A helical minibinder against a halobacterial ester cyclase

The target, an ester cyclase from Halobacteria, had this sequence: MTPTENEALARRFVEDVWNGHDLEVVDDLFSPDYVGHWFDMTGADVDRDGLKTFIQNVLTGFPDYQMDIEYIHADDELVTLGFRGGGTHEGEFYGIPPTGNAPTDDEKTPGIMSMRVSDGQIVEGWATWDSLGLLQGIGVLPQDVGQAASADD

The starting design, a 71-residue minibinder, had this one: MKEFFKKLKEEYKDDKDAQEFIEIYDGYYAGENIQQAPRELFKLLNKSPEVRKKFSELFKLIMEEQKEEAN

Structure prediction before any mutation:
């Protein structure tokens, strides 16, 4: 695929799935043989269904979830983007009861994802994001516990 | 919170999933394994809906205690 075509796939993933909340679009964009290397989920690979499950958990916890693309680069095989995502914690997120916290734009969770494209579909992916910042921001983990200890050293 | 986690561990001594959640929080409040806490929590939360329900129960107890100790 051309770099422009690969960028378009990645932008469609963000706009239709993450911002449009339409999980069925994953089946259009991602290969049935997709393998995701999502470090912050389990440290284990996920398939296309596992990706959909992860996205659903986020959208359930944050029904107004929106993702902003901060930069995007593509070549003829890979597309990488930096993003910030967030929403109001009004739903259950992986069993975490809703807290009502709503980040400002500066408090959205930063992350990076990369996608390998083959035959017009995403076949392999990598992603990481600031999970500690997310859980601290919604109050699941208290702020500054380790920083206070480090400062005393 | 340290005494609270000791009591909570005794209350849930026969519940291995609860013990794992309590250990994560006990360590976190002590400043231990801060960077690993999110990954360890999500690893447990991905096990089953039953484990998620156990977390929800424990989380409410932990947050109630944190509010009381802050007063």
């Amino acid at each position: 695929m051309t770099p422009t075509e690969n960028e378009a796939l990645a932008r469609r993933f963000v706009e239709d799935v993450w911002n449009g909340h339409d999980l069925e679009v994953v089946d259009d964009l991602f290969s049935p043989d997709y393998v995701g290397h999502w470090f912050d989920m389990t440290g284990a690979d996920v398939d296309r269904d596992g990706l959909k499950t992860f996205i659903q958990n986020v959208l359930t916890g944050f029904p107004d979830y929106q993702m902003d693309i901060e930069y995007i680069h593509a070549d003829d095989e890979l597309v990488t983007l930096g993003f910030r995502g967030g929403g109001t914690h009004e739903g259950e997120f992986y069993g975490i009861p809703p807290t009502g916290n709503a980040p400002t734009d500066d408090e959205k969770t930063p992350g990076i994802m990369s996608m390998r494209v083959s035959d017009g579909q995403i076949v392999e992916g990598w992603a990481t994001w600031d999970s500690l910042g997310l859980l601290q921001g919604i109050g699941v983990l208290p702020q500054d516990v380790g920083q206070a200890a480090s400062a005393d050293d | 919170m340290k005494e609270f986690f000791k009591k909570l561990k005794e209350e849930y001594k026969d519940d291995k999933d609860a013990q794992e959640f309590i250990e994560i929080y006990d360590g976190y409040y002590a400043g231990e394994n801060i960077q690993q806490a999110p990954r360890e929590l999500f690893k447990l939360l991905n096990k089953s809906p039953e484990v998620r329900k156990k977390f929800s129960e424990l989380f409410k107890l932990i947050m109630e205690e944190q509010k009381e100790e802050a007063n």

The site on the target was largely nonpolar. It joined a helix bearing L132, L135 and Q136, the following loop with V140, L141, P142 and V145, and another loop running from F93 to P97, with F39 to T42 at the edge. The binder faced it with its second, third and fourth helices. All structures and outcomes here came from prediction, and no affinity was measured. Each step was compared with the best design so far, called the reference.

The first step, I34→L, A37→S, L41→Y and F59→L, came out far behind in the prediction. Binder I34 had rested on target L132, binder L41 on target L141, and binder F59 on target P97 and V140. The variant could not be placed reliably. A bulky tyrosine may have crowded L141, but no single change could be blamed.

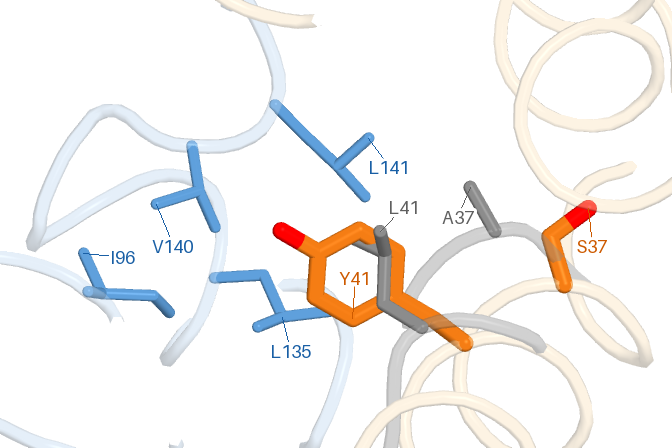
Binder L41→Y and A37→S near target L135, V140 and L141, with old side chains gray, new ones orange and target residues blue. Dashes in these pictures mark polar contacts in a single prediction; the text counts only contacts that most of the models share.

Y28→F, Q35→K, R39→W and L45→R also underperformed badly in silico, leaving the binding mode uncertain. Binder Y28 had lain against target L132, L141, P142 and V145, with hydrogen bonds to Q136 and the P142 backbone. Phenylalanine lacks the hydroxyl for such bonds, while arginine put a charge where binder L45 had met target Y94 and I96.

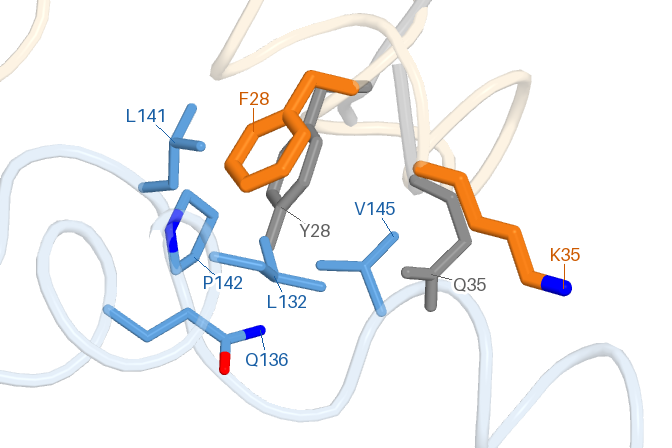
Y28→F and Q35→K, laid onto the earlier pose, beside target L132, Q136, L141 and P142.

Y29→K, A37→Y, P38→L and M63→S were predicted to be very harmful, and no dependable complex emerged. Binder Y29 had covered target P142, and binder P38 had nestled among target S131, L132, L135 and L141. Larger residues at 37 and 38 may have prevented that close approach.

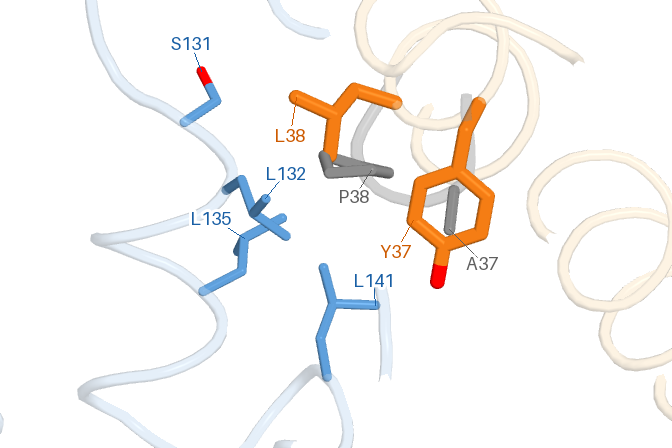
P38→L and A37→Y with target S131, L132, L135 and L141.

Y25→I with F55→V was expected to reduce affinity sharply. Binder position 25 lost its hydrogen bond to the target V140 backbone and now only grazed L141, while valine at 55 no longer reached target I96. Binder I34 also left target L132, although binder K60 found P97. The shorter, branched side chains apparently could not span the gaps the rings had filled.

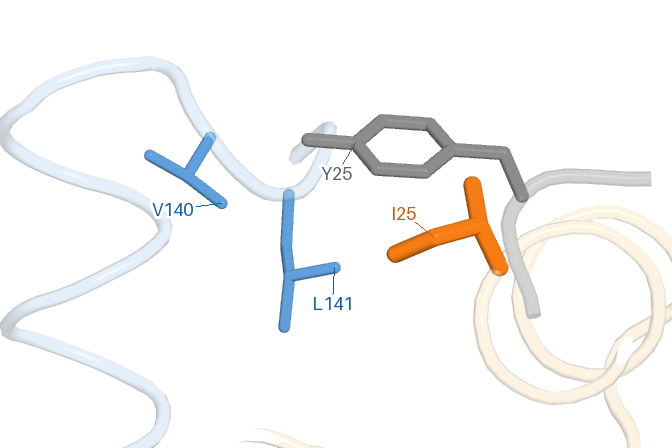
Y25→I beside target V140 and L141.

K7→R, D14→N, Y25→F and Q35→Y made little difference to the prediction and were not kept. Binder F25 gave up the hydrogen bond but stayed against target L141, binder Y35 settled on target L132, and positions 7 and 14 remained outside the interface. The ring at 25 seemed more important than its hydroxyl, unless the new tyrosine masked a loss.

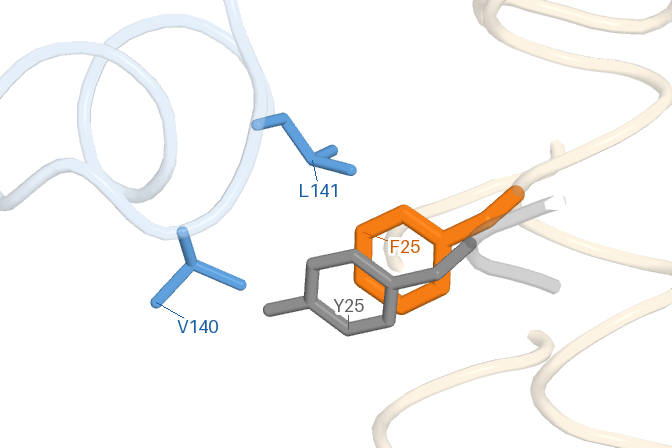
Y25→F beside target V140 and L141.

Y28→I, I34→V, P38→S and F55→R fell far behind in silico, without a trustworthy placement. Together they removed the broad ring at binder position 28, trimmed a contact with target L132, and put polar groups where binder P38 and F55 had met nonpolar surface.

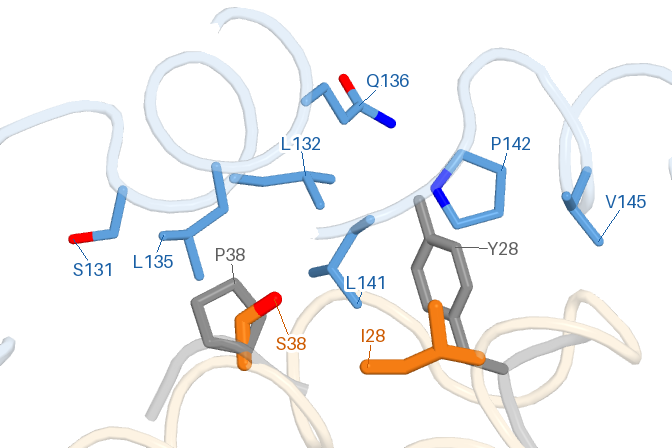
Y28→I and P38→S, laid onto the earlier pose, with target L132, L135, Q136 and L141.

L41→S with K43→H was likewise predicted to do great harm, and the pose became uncertain. Binder K43 had only brushed target M41, whereas binder L41 had leaned on target L141. Losing that hydrophobic side chain was the likelier cause.

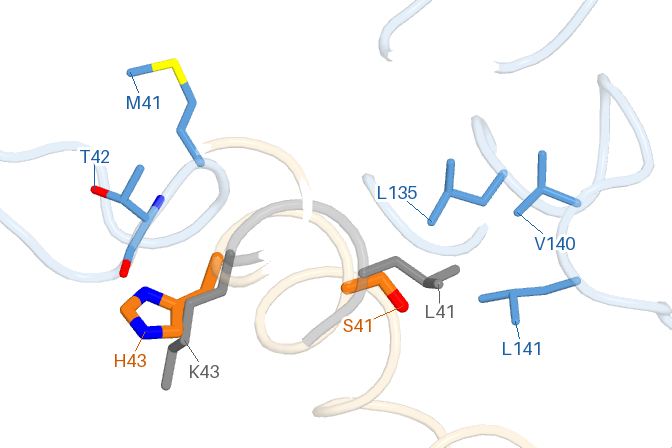
Binder L41→S and K43→H near target M41, T42 and L141.

I34→V with S56→V was predicted to be harmless but brought no gain, so the reference stood. Binder V34 drew back from target L132, and binder V56 gained a hold on target P97. Meanwhile binder F59 lost P97 and binder N46 lost target T42. The gain and losses may have roughly cancelled.

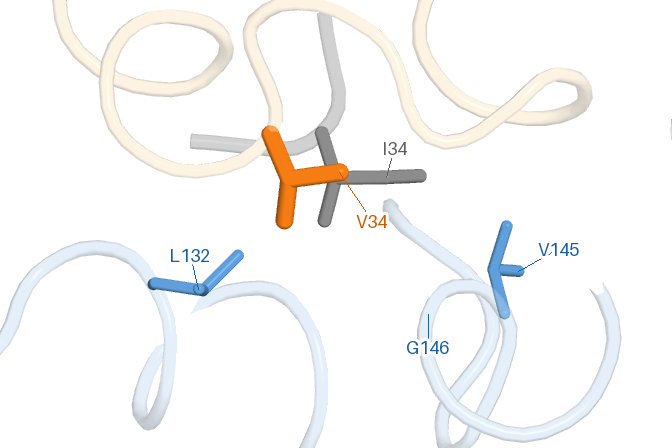
I34→V with target L132, V145 and G146.

Y25→S, Y29→H, P38→V and R39→E underperformed by a wide margin in silico and gave no credible arrangement. The binder lost the tyrosines that had met target L141 and P142, along with its closely fitted proline. Glutamate at binder position 39 may also have been repelled by target D40.

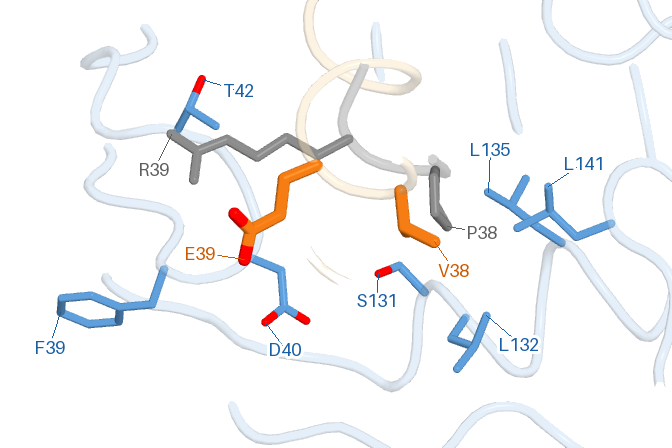
Binder P38→V and R39→E with target F39, D40, L132 and L135.

A37→S with R52→Y came out behind in the prediction. Serine skimmed target L141 as alanine had, and tyrosine lay against target Y94 and G95 as arginine had. The contacts did not explain the decline.

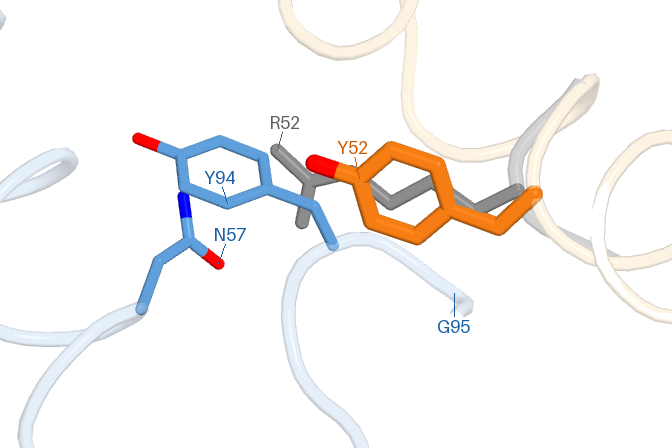
R52→Y with target N57, Y94 and G95.

Y28→R, R39→H, F55→M and K60→L were expected to reduce affinity. Neither binder R28 nor M55 held a lasting contact, H39 only grazed target D40, and the binder shifted, taking its Y29 off target P142. Binder L60 reached target P97, and binder R52 and S56 formed hydrogen bonds to the backbone of target Y94 and G95. These additions apparently could not replace what the rings had supplied.

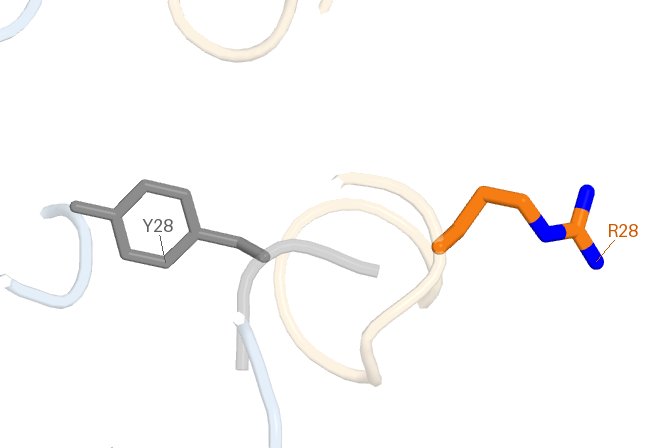
Y28→R, with the old binder laid onto the new pose and no target residue close enough to draw.

D17→Y with F59→L outperformed the reference in silico, and both changes were carried forward. Binder L59 kept target V140 but released P97, while position 17 had no lasting target contact before or after. A smaller residue at 59 may have let the helices seat better, or the tyrosine may have acted within the binder; the contacts did not decide this. The result suggested that F59→L alone had not caused the first step's decline.

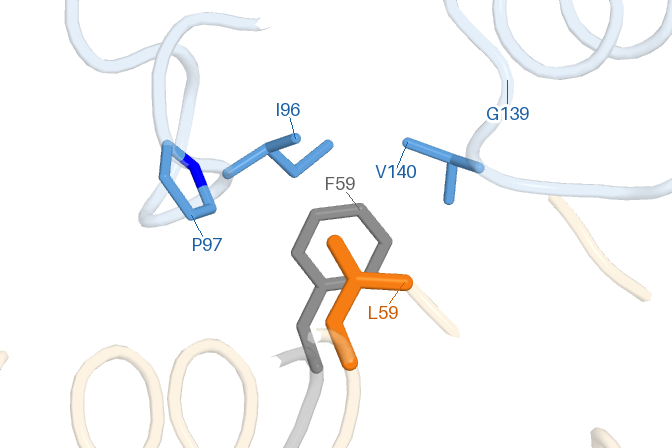
F59→L with target I96, P97 and V140.

F4→L, L41→I, M63→K and E68→K were predicted to be helpful, and this variant became the reference. Binder I41 kept the contact with target L141, consistent with a preference for a medium aliphatic residue there. Binder K63 only skirted target G139, positions 4 and 68 stayed off the interface, and binder S56 eased away from target P97. The contacts offered no clear cause, though added positive charge might suit this acidic target.

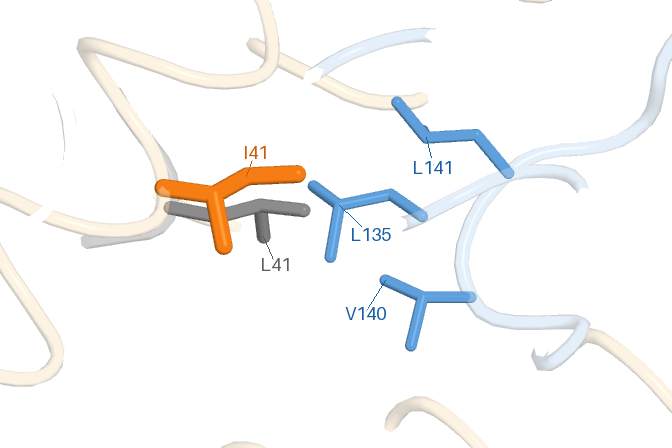
Binder L41→I with target L135, V140 and L141.

F42→L with F55→W came out far behind the new reference in the prediction. Binder F42 had touched target M41, F93, Y94 and L135; leucine kept M41 and L135 but lost the aromatic partners. Binder L45 and R52 also left Y94, and binder N46 lost its hydrogen bond to the target M41 backbone. Tryptophan added target P97 to the I96 and V140 contacts of binder position 55, but its bulk may have helped pry the binder off Y94.

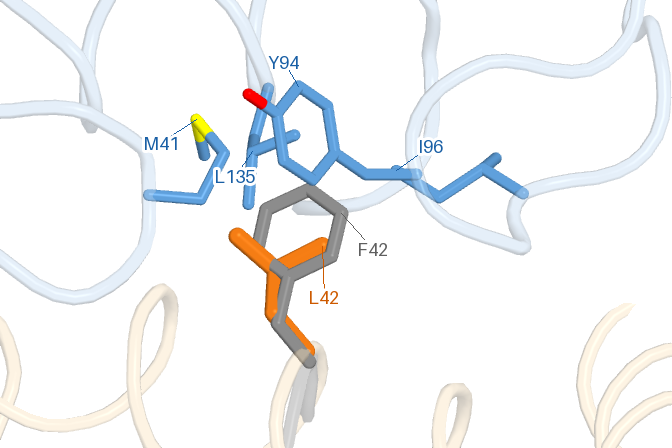
Binder F42→L, with the old binder laid onto the new pose, near target M41, Y94 and L135.

Y29→W with G31→Y was expected to reduce affinity greatly. Tryptophan retained target P142 and V145, and the new tyrosine also reached V145, so lost contacts were not the explanation. Binder G31 sat in a loop, which may have needed a backbone shape that glycine adopts most easily.

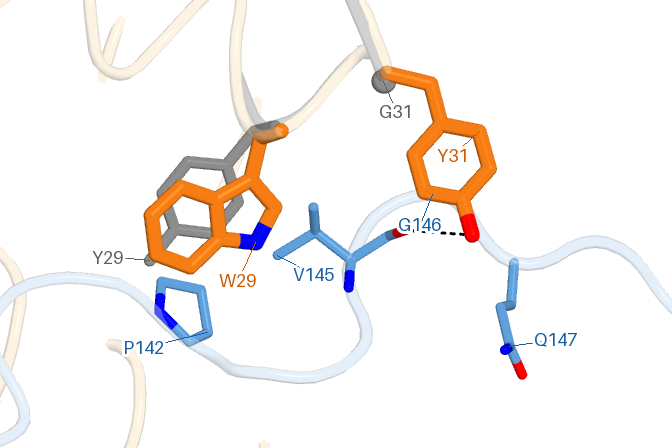
G31→Y and Y29→W with target P142, V145 and G146.

Y29→W, P38→R, F55→N and S56→K underperformed severely in silico, with no reliable docking. Arginine brought length and charge to the leucine-lined spot that binder P38 had occupied, and asparagine replaced the ring that had met target I96 and V140. Either could plausibly have disrupted the fit.

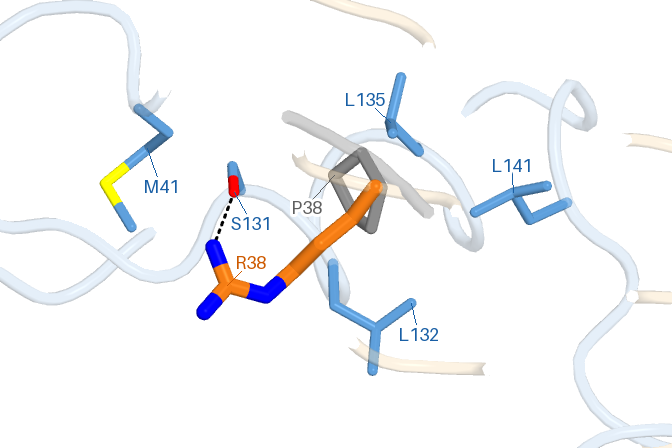
P38→R with target S131, L132, L135 and L141.

A37→Y with R52→D was predicted to be strongly harmful. Binder Y37 found no lasting partner, and binder D52 kept target G95 but lost Y94, although binder Y25 gained contact with target V140. Aspartate probably lacked the reach to lie along Y94, and it added negative charge near target E92.

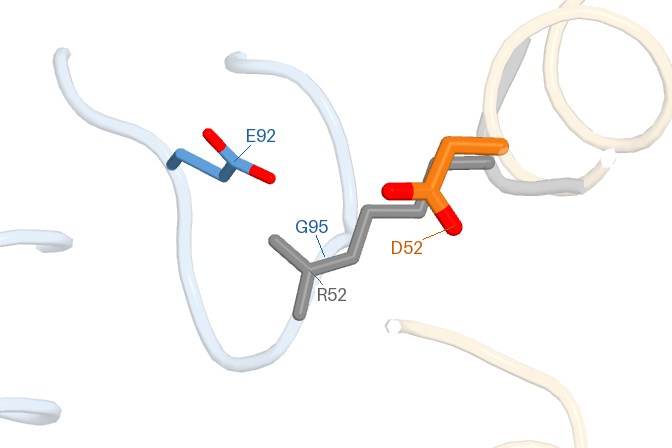
R52→D, with the old binder laid onto the new pose, beside target E92 and G95.

R39→W, F42→Q, K43→Q and Q66→E came out well behind in the prediction, a large setback. Tryptophan removed the salt bridge that binder R39 made with target D40 in the reference. Binder Q42 kept target M41 and formed a hydrogen bond to the D40 backbone, but lost F93, Y94 and L135. Positions 43 and 66 stayed marginal, and binder K63 bonded to the target G139 backbone. The new polar contacts seemed poor compensation for the ring and the ion pair.

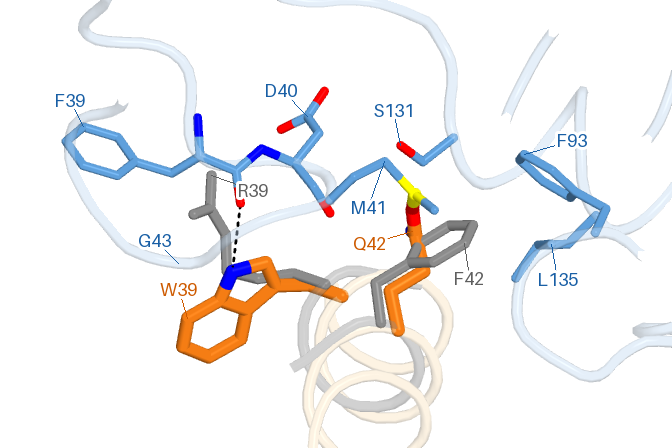
Binder F42→Q and R39→W with target D40, M41, F93 and L135.

F42→L with F55→L underperformed in silico. Binder L42 again missed target F93 and Y94, and binder L55 lost target I96 and barely reached V140. Binder I41 and Y25 gained nonpolar contacts nearby, while binder P38 lost target L135. The decline was milder than with F42→L and F55→W, suggesting that leucine was better tolerated than tryptophan at 55.

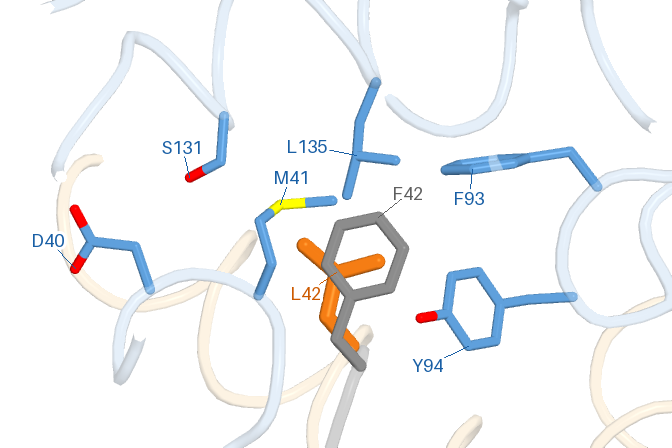
Binder F42→L with target M41, F93, Y94 and L135.

The best design carried F4→L, D17→Y, L41→I, F59→L, M63→K and E68→K. It came out far ahead of the start in the prediction, with a confidently modelled interface. Its sequence was: MKELFKKLKEEYKDDKYAQEFIEIYDGYYAGENIQQAPREIFKLLNKSPEVRKKFSELLKLIKEEQKKEAN

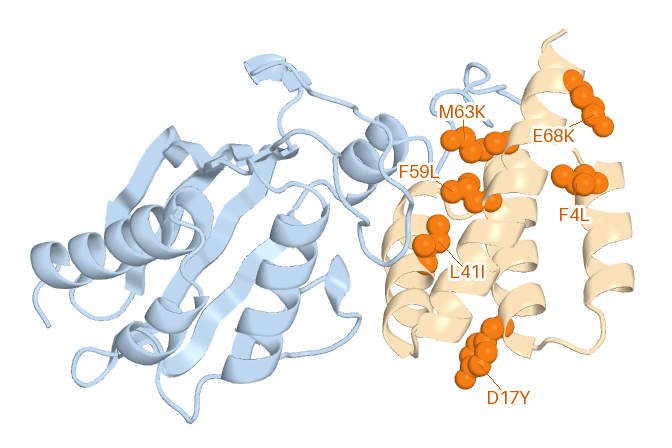
The final complex, with the target pale blue, the binder pale orange and side chains differing from the start as orange spheres.

The predictions favored a binder that covered the target's nonpolar surface with well-fitted rings, although changes always came in groups and each preference remained an inference. Binder Y28 combined packing around target L141 and P142 with hydrogen bonding, flanked by an aromatic residue at 25 and tyrosine at 29. Binder F42 reached target F93 and Y94, and binder F55 covered target I96 and V140. Between the rings, the favored residues were a compact proline at 38 and medium aliphatic side chains at 41, 45 and 59. At the rim, arginines at binder positions 39 and 52 met target D40 and Y94, respectively.

The predictions disfavored shrinking those rings, placing polar or charged groups on the hydrophobic core, adding bulk at binder positions 37, 38, 41 or 55, replacing the loop glycine at 31, and putting acids at 39 or 52.